Editing a nanobody against a bacterial PadR family regulator

The target, a PadR family transcriptional regulator: MSVKQYPSKHDFERGDSASGLSGRRRRGKLFDSAQFQLVLLRLIADHDRHGYELMRDIEERTGGNYVPSPGVVYPTLTLLVEMGLIAETDMSGSRKIFTITDAGRAKLAKHADQAQHLLSRIDSLRDKTSRADTTPVRRAMGNLREVLMSRLFRSDTTNKQILEAARIIDEAAGQIERLQLR

The starting binder, a 123-residue nanobody: QVQLVETGGGLVQAGGSLRLSCVASGGTFGTDIMGWFRQAPGKERDFVAGIVVEGGFTYYQDSVKGRFTISRDNAKNTVYLQMNSLKPEDTAVYYCKAIIIINYVTNEYYTVWGRGTLVTVSS

Predicted starting complex, target first:
Amino acid sequence: MSVKQYPSKHDFERGDSASGLSGRRRRGKLFDSAQFQLVLLRLIADHDRHGYELMRDIEERTGGNYVPSPGVVYPTLTLLVEMGLIAETDMSGSRKIFTITDAGRAKLAKHADQAQHLLSRIDSLRDKTSRADTTPVRRAMGNLREVLMSRLFRSDTTNKQILEAARIIDEAAGQIERLQLR
Amino acid sequence: QVQLVETGGGLVQAGGSLRLSCVASGGTFGTDIMGWFRQAPGKERDFVAGIVVEGGFTYYQDSVKGRFTISRDNAKNTVYLQMNSLKPEDTAVYYCKAIIIINYVTNEYYTVWGRGTLVTVSS
């Protein structure tokens, strides 16, 4: 283990933007273990995708009323790989894409009615938040956090790149502040 | 480095119960997943049960669901496998496994295996 740790959920230690409000606001479980497995399998079966795309899809479908934390999603995906239900595809770059296996499809087929019901329940949560004006902003912030984590914790990241990322964020904050004055 | 020690194996008659324990020691890094695998004679090592530490989600091989229960004691850094209604086909060496995820996005992680504990279920 010669590479730097991405020490899980704690590289930012201070609960900065990387921890996100949704991750720290865990209230009660929306899904039990079996249900969460089926949701992930169904979303991956629809098309191969990265872990952050799964979290983004769930956030979008629920209008932000449920956003699973990275510390739950990523270990669960790794365990589903160990169970043989999904596989990681090798891709150039830093991100892994997950794809469903034949075993995963078989399990999903055995519970097809439940999987459909779970997606319907997820979509129904969107109606409660569809009039929430902050959902697009929360989604955009989540994506920014994930991109920063994946890019700024690489061993080849330079101080110049860190400062440039900070400048971009500061500029965006300034533009947003000016919106309120109008 | 994390080391895992399994205990609780032994000989039991069909229909009986055993409780396996796996104590993790020596680790300074948080374990993200703990689980149990088993290897029957002449077979590949196969998944039995796993727990995601954050959130406490548990997952089971279909053949043991309802009979086996995985649990974790965070204070003792110990994972348990309660095995009820044991069948002769559950005979195997049971291995504890820990997975420490280094980078969520790249899915870089390393694993640690215990040395295993033998469970024999007689008919």
């Amino acid at each position: 283990m010669s590479v730097k740790q991405y020490p899980s959920k704690h590289d930012f230690e201070r609960g900065d933007s990387a921890s996100g409000l949704s991750g720290r606001r865990r209230r009660g479980k929306l899904f039990d273990s079996a249900q969460f497995q089926l949701v992930l399998l169904r979303l991956i079966a629809d098309h191969d995708r990265h872990g952050y795309e799964l979290m983004r899809d769930i956030e979008e479908r629920t209008g932000g009323n449920y956003v699973p934390s990275p510390g739950v999603v990523y270990p669960t995906l790794t365990l589903l790989v160990e169970m043989g239900l999904i596989a990681e595809t090798d891709m150039s770059g830093s991100r892994k894409i997950f794809t469903i296996t034949d075993a995963g499809r078989a399990k999903l087929a055995k519970h097809a009615d439940q999987a459909q019901h779970l997606l319907s329940r997820i979509d129904s949560l969107r109606d409660k938040t569809s009039r929430a004006d902050t959902t697009p902003v929360r989604r955009a912030m989540g994506n920014l956090r994930e991109v920063l984590m994946s890019r700024l914790f690489r061993s080849d990241t330079t101080n110049k790149q860190i400062l440039e990322a900070a400048r971009i964020i500061d500029e965006a904050a300034g533009q947003i502040e000016r919106l309120q004055l109008r | 480095q994390v080391q895992l020690v399994e205990t609780g194996g032994g000989l039991v008659q069909a229909g009986g119960s055993l409780r396996l324990s796996c104590v993790a020691s020596g680790g300074t890094f948080g374990t993200d997943i703990m689980g149990w695998f088993r290897q029957a004679p002449g077979k590949e090592r196969d998944f039995v049960a796993g727990i995601v530490v954050e959130g406490g989600f548990t997952y089971y091989q279909d053949s043991v669901k309802g009979r086996f229960t995985i649990s974790r004691d965070n204070a003792k850094n110990t994972v348990y496998l309660q095995m009820n209604s044991l069948k002769p086909e559950d005979t195997a060496v049971y291995y504890c496994k820990a997975i420490i995820i280094i980078n969520y996005v790249t899915n870089e992680y390393y694993t640690v295996w215990g040395r295993g504990t033998l469970v024999t279920v007689s008919s």

The site centred on the target's helical stretch from Pro70 to Met83. Beside it lay a helix bearing Ser33, Phe36 and Gln37, a strand containing Ser94 to Lys96, and the N-terminal region around Lys9. The nanobody met this surface with its three binding loops, CDR1 to CDR3, and part of its framework. Residues are numbered sequentially along each chain, not by an antibody scheme.

Nothing was measured in the lab: every structure and outcome was computed. Each step edited the parent, meaning the best design up to that point, and was compared with it.

Step 1. Glutamine in place of Tyr104 and leucine in place of Thr106, both in CDR3, were expected to reduce affinity sharply. The tyrosine had lain against the target's Lys9, Pro70, Gly71, Tyr74 and Pro75. Glutamine kept only Tyr74 and a hydrogen bond to the Pro70 backbone, while leucine added contact with the target's Arg95. The lost ring seemed the likelier cause, though the edits were not separated.

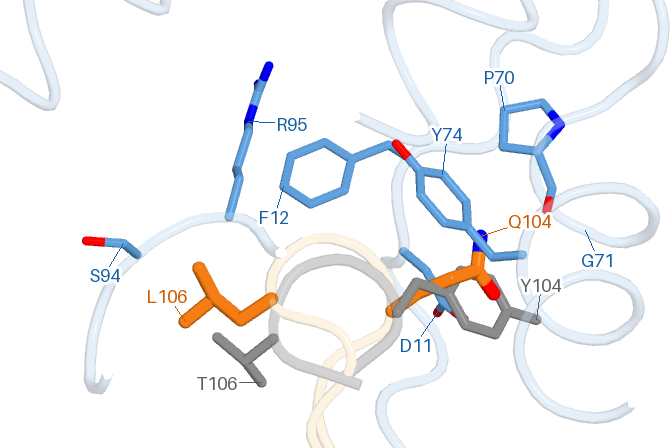
Glutamine in place of Tyr104 and leucine in place of Thr106, near the target's Pro70, Tyr74 and Arg95, with old side chains gray, new ones orange and target residues blue. Each close-up shows one of several predicted models, with close polar atoms joined by dashes; the text goes by what most predictions agree on, which may be fewer bonds.

Step 2. Isoleucine in place of Glu54, in CDR2, was predicted to be harmful. Glutamate had hydrogen-bonded to the target's Ser69 and rested on Gly71 and Val72. Isoleucine, whose side chain cannot form hydrogen bonds, touched only Gly71, suggesting that the polar tip mattered.

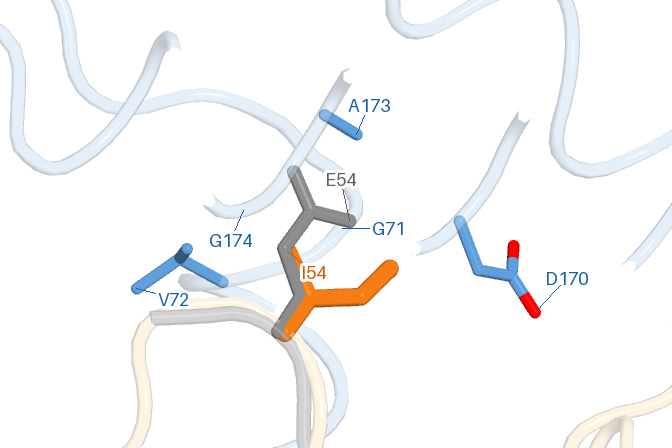
Isoleucine in place of Glu54, with the target's Gly71 and Val72 and the old binder laid onto the new pose.

Step 3. Tyrosine in place of Phe29 in CDR1, with valine in place of Tyr59 in CDR2, was predicted to be very harmful. No reliable binding arrangement emerged. The binder's Phe29 had made no lasting contact, whereas Tyr59 had spanned the target's Ser33, Gln37, Thr76, Leu79 and Met83. Valine was probably too short to bridge those helices.

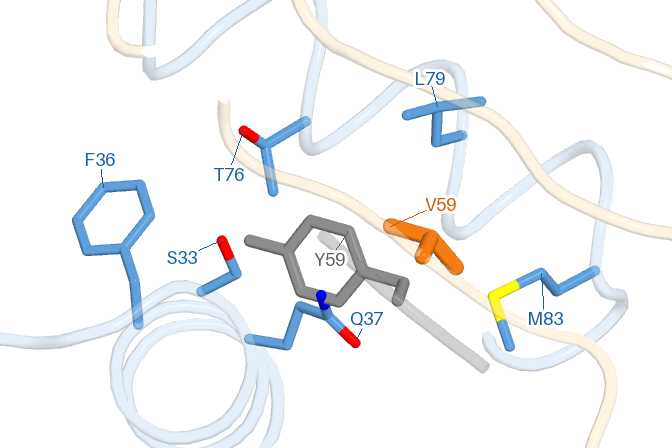
Valine in place of Tyr59, with the target's Ser33, Gln37, Thr76, Leu79 and Met83.

Step 4. Leucine in place of Asp32 in CDR1 and isoleucine in place of Asn103 in CDR3 were expected to reduce affinity greatly. The aspartate had formed a salt bridge with the target's Lys9 and leaned on Pro75. Leucine merely grazed Pro75, isoleucine brushed the target's Ser150, and the binder shifted. Losing the charge pair was a plausible cause, but either edit could have contributed.

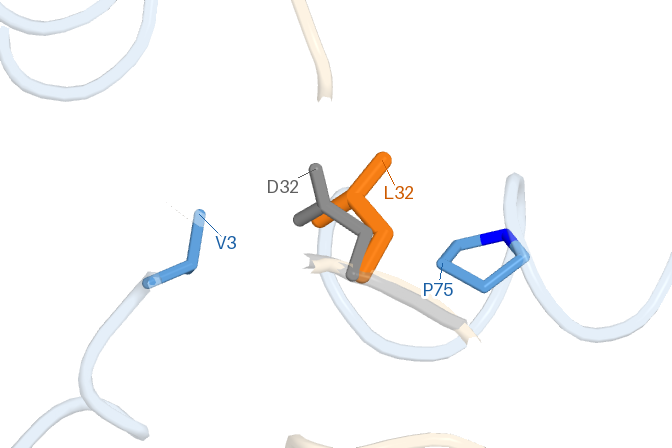
Leucine in place of Asp32, with the target's Val3 and Pro75 and the old binder laid onto the new pose.

Step 5. On its own, leucine in place of Tyr104 was predicted to be very harmful. It retained the target's Pro70, Tyr74 and Pro75 and reached Glu146, but lost Lys9 and Gly71. The binder's Glu54 also lost its bond to the target's Ser69. A branched hydrophobic group apparently could not stand in for the broad, flat ring.

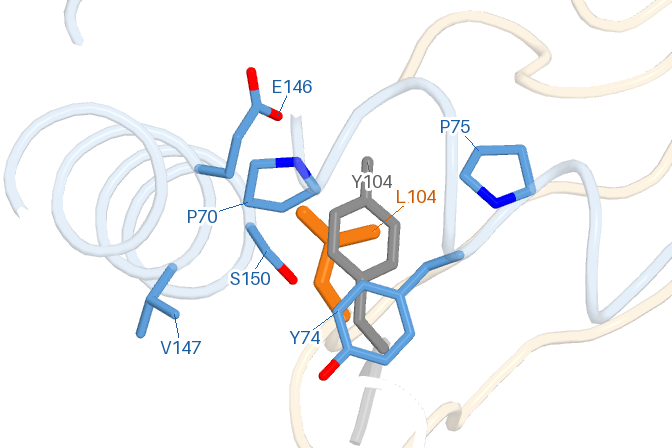
Leucine in place of Tyr104, with the target's Pro70, Tyr74, Pro75 and Glu146 and the old binder laid onto the new pose.

Step 6. Valine in place of Phe29, together with glutamate in place of Tyr104, was expected to reduce affinity. Valine only skimmed the target's His10. Glutamate kept the target's Lys9 and Tyr74 but gave up Pro70, Gly71 and Pro75, and sat near the like-charged Glu13. New hydrogen bonds from the binder's Ile102 and Asn103 evidently did not compensate.

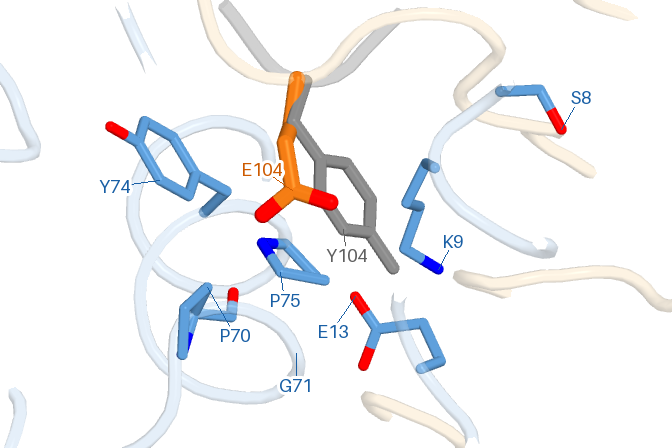
Glutamate in place of Tyr104, with the target's Lys9, Glu13, Tyr74 and Pro75.

Step 7. Combining isoleucine in place of Glu54 with arginine in place of Tyr104 was predicted to be harmful. Isoleucine again lacked the bond to the target's Ser69, and of the tyrosine's partners arginine held only Tyr74. The binder moved, and its Asp32 parted from the target's Lys9. Since the isoleucine had been unfavorable alone, arginine's share remained unclear.

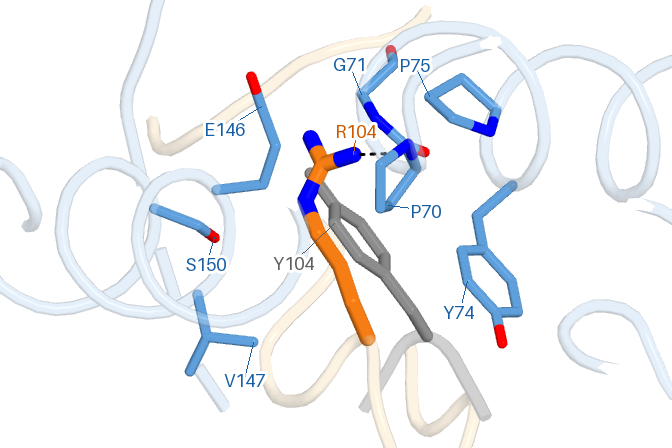
Arginine in place of Tyr104, with the target's Pro70, Tyr74 and Pro75 and the old binder laid onto the new pose.

Step 8. Tryptophan in place of Tyr59 and glutamate in place of Tyr109, in CDR3, were expected to reduce affinity severely. The complex could not be modelled with confidence. Tryptophan may have fitted poorly between the helices. The binder's Tyr109 had touched the target's Thr78 and hydrogen-bonded to Glu82, so glutamate there risked exchanging a bond for repulsion. Neither explanation was tested alone.

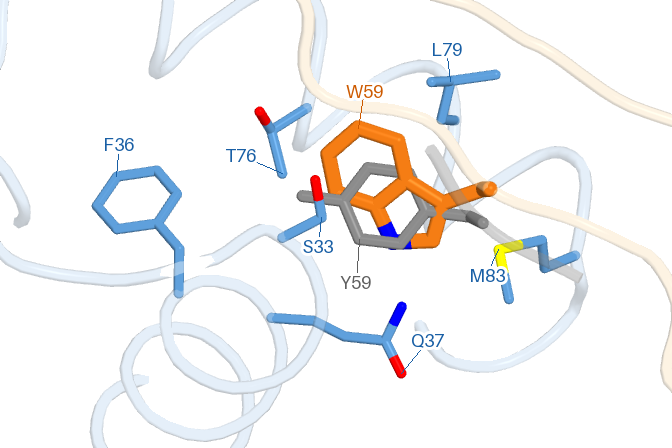
Tryptophan in place of Tyr59, with the target's Ser33, Gln37, Leu79 and Met83.

Step 9. Phenylalanine in place of Glu54 was predicted to be harmful. Unlike isoleucine, it preserved contact with both Gly71 and Val72 of the target, but it too could not hydrogen-bond to Ser69. That shared loss suggested that covering this surface was not enough without a polar group.

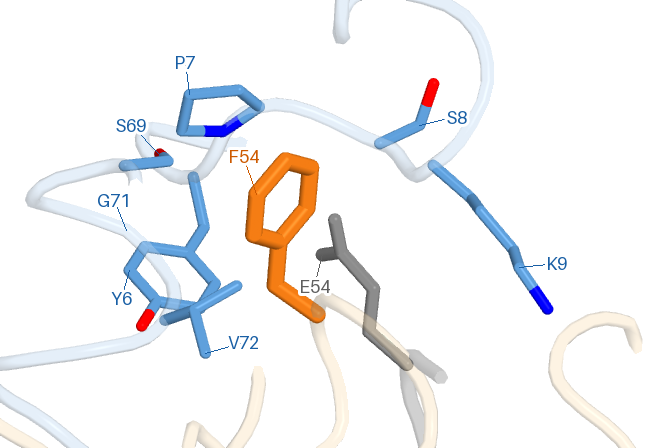
Phenylalanine in place of Glu54, with the target's Ser69, Gly71 and Val72.

Step 10. Arginine in place of Gly55, in CDR2, was expected to reduce affinity. The glycine backbone had hydrogen-bonded to the target's Lys29. Arginine traded this for contact with the target's Val72, and the salt bridge to Lys9 also vanished. Glycine permits backbone angles that other residues resist, which the loop may have needed.

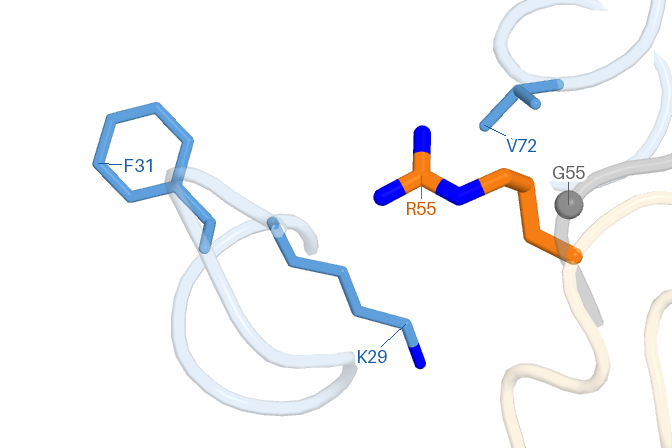
Arginine in place of Gly55, with the target's Lys29, Phe31 and Val72.

Step 11. Threonine in place of Ile51, in CDR2, was predicted to be harmless, though it brought no clear gain. Both side chains made only marginal contact with the target's Leu79, so the added polarity probably had little to disturb. The edit was not kept.

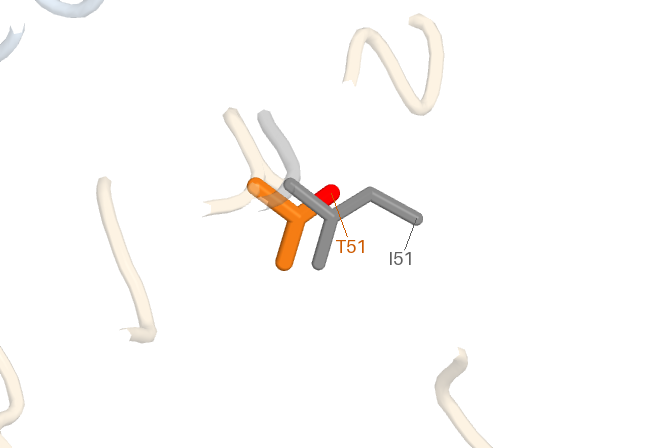
Threonine in place of Ile51, with no target residue near enough to be drawn.

Step 12. With alanine in place of Tyr104, affinity was expected to be greatly reduced. Alanine touched the target's Pro7 and Tyr74 and formed a backbone hydrogen bond with Gln5, but left the ring's other partners. The binder's Asp32 and Val105 lost their links to the target's Lys9 and Lys96, respectively, hinting that the ring helped position other residues.

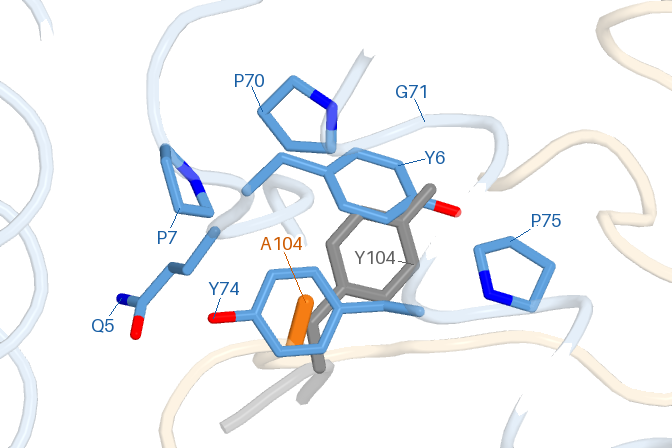
Alanine in place of Tyr104, with the target's Gln5, Pro7 and Tyr74.

Step 13. Leucine in place of Asp32, this time with tyrosine in place of Asn103, was predicted to be very harmful. No dependable placement of the binder was found. The asparagine had lacked a steady partner, while the aspartate had paired with the target's Lys9. As in step 4, suspicion fell on the missing charge, but leucine was never tried alone.

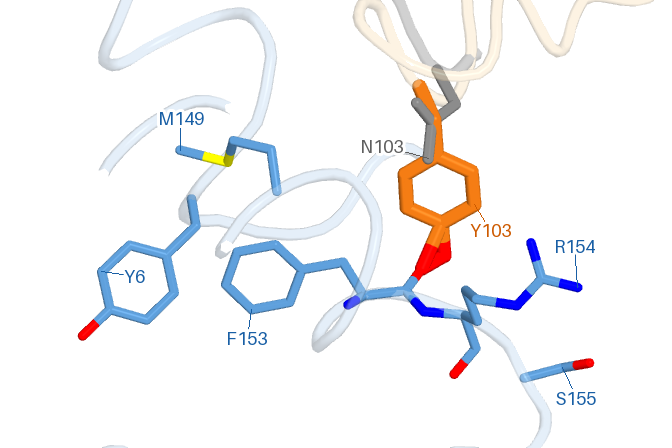
Tyrosine in place of Asn103, with the target's Tyr6, Met149 and Phe153.

Step 14. Valine in place of Phe57, in CDR2, was expected to reduce affinity substantially. The ring had nestled against the target's Ser33, Phe36 and Val72, and valine reached only Ser33. The binder shifted, and its Glu54 lost the bond to the target's Ser69. This largely hydrophobic patch seemed to need a bigger side chain.

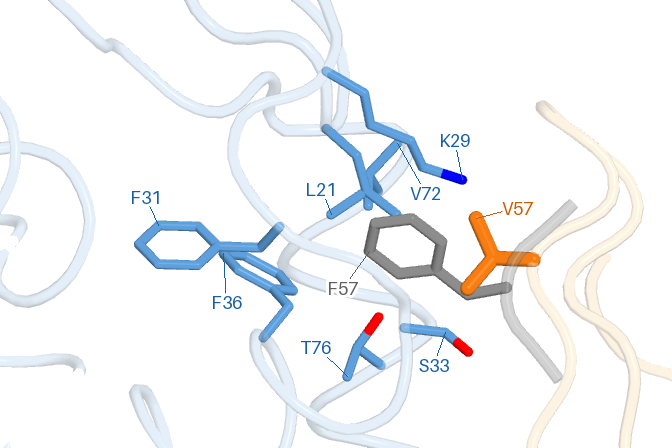
Valine in place of Phe57, with the target's Ser33, Phe36 and Val72.

Step 15. Valine in place of Tyr104 was predicted to be very harmful. Of the ring's contacts, only the target's Tyr74 survived, and the links to Lys9 and Lys96 broke as they had with alanine. Every replacement tried here had covered less of the tyrosine's footprint, pointing to the importance of its size and shape.

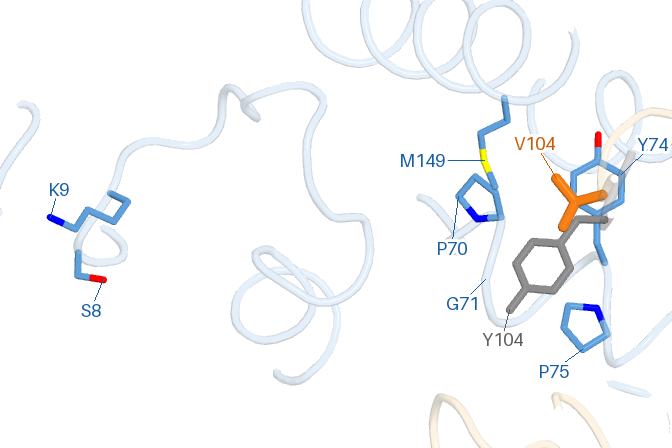
Valine in place of Tyr104, with the target's Lys9, Pro70, Tyr74 and Pro75.

Step 16. Tyrosine in place of Phe29, with aspartate in place of Val105 in CDR3, was expected to enhance affinity. The new tyrosine had no lasting target contact. Aspartate, like valine, lay against the target's Arg95 and bonded backbone to backbone with Lys96. Its charge may have suited these basic neighbours, although no salt bridge appeared there and neither edit was isolated. Elsewhere, the binder's Asp32 switched from the target's Lys9 to Lys4, and its Tyr109 lost the bond to Glu82. Both edits passed into the new parent, making valine the stronger suspect in step 3.

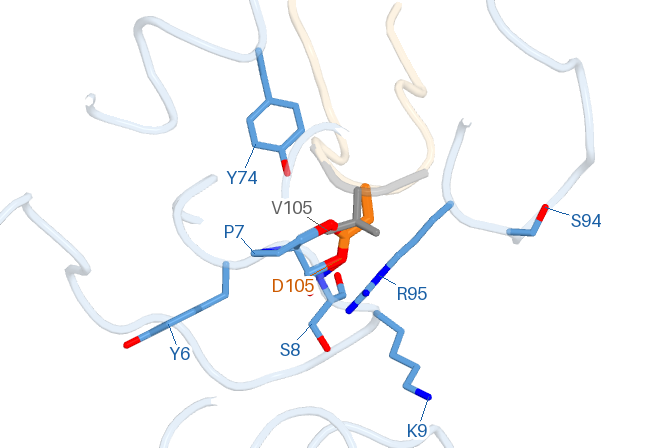
Aspartate in place of Val105, with the target's Tyr6, Ser94 and Arg95.

Step 17. Threonine in place of Ile99, in CDR3, was predicted to be helpful. In the parent, isoleucine only brushed the target's Thr78 and Glu82, and threonine made no steady contact. Meanwhile, the binder's Gly30 and Asp32 moved from the target's Lys4 to Lys9, which Tyr104 also touched again. The benefit may have been indirect, since local contacts did not explain it. This design became the parent.

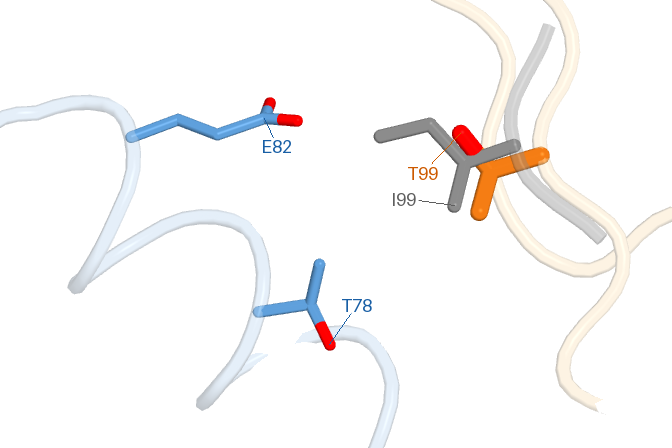
Threonine in place of Ile99, with the target's Thr78 and Glu82.

Step 18. Tyrosine in place of Phe57 was predicted to be harmless, leaving affinity about the same. The ring still met the target's Lys29, Ser33, Phe36 and Val72. It gained a hydrogen bond to the backbone of the target's Phe31 but lost packing against that residue and the target's Asp32, perhaps an even exchange. The parent was retained.

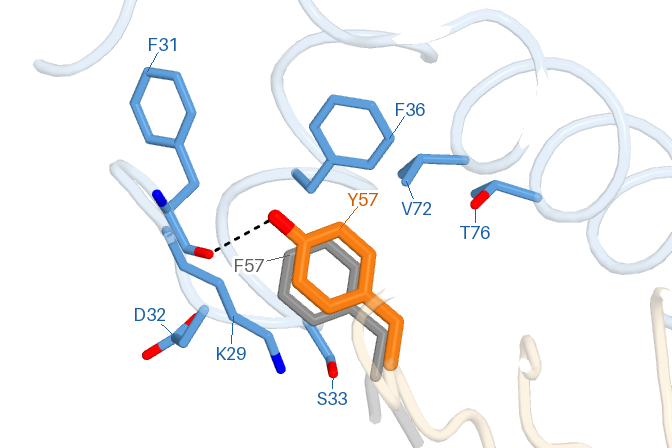
Tyrosine in place of Phe57, with the target's Phe31, Ser33, Phe36 and Val72.

The best design overall came from step 17, with tyrosine in place of Phe29, threonine in place of Ile99 and aspartate in place of Val105. Its interface was modelled with confidence, and its predicted binding was far better than the starting nanobody's.

Its sequence: QVQLVETGGGLVQAGGSLRLSCVASGGTYGTDIMGWFRQAPGKERDFVAGIVVEGGFTYYQDSVKGRFTISRDNAKNTVYLQMNSLKPEDTAVYYCKATIIINYDTNEYYTVWGRGTLVTVSS

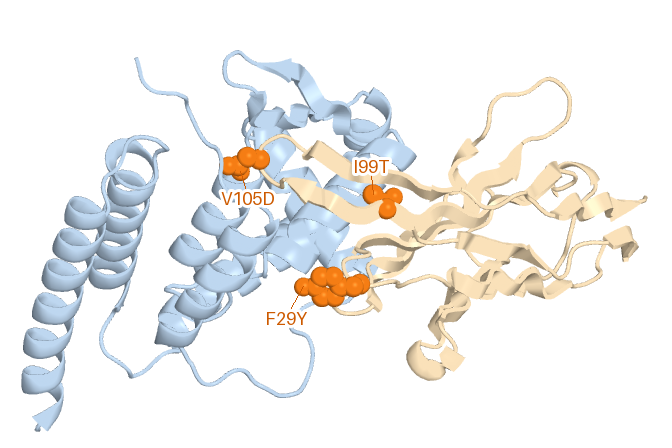
The whole final complex, with the target pale blue, the binder pale orange and side chains that differ from the start as orange spheres.

For this target, the predictions favored aromatic rings at the main packing positions: the binder's Tyr104 against the target's Pro70 and Tyr74, phenylalanine or tyrosine at binder position 57 against Phe36 and Val72, and probably the binder's Tyr59 between the helices. The binder's Ile33 and framework Phe47 added hydrophobic contact around the target's Leu79, though neither was varied.

Around these, the predictions favored a polar Glu54 facing the target's Ser69, a flexible Gly55 beside its Lys29 and, less certainly, an acidic Asp32 facing its Lys9. Threonine suited binder position 99, while Tyr29 and Asp105 were supported only as a pair. The changes to avoid were replacing the rings with non-aromatic side chains, making the polar contacts hydrophobic and putting a long side chain at the glycine.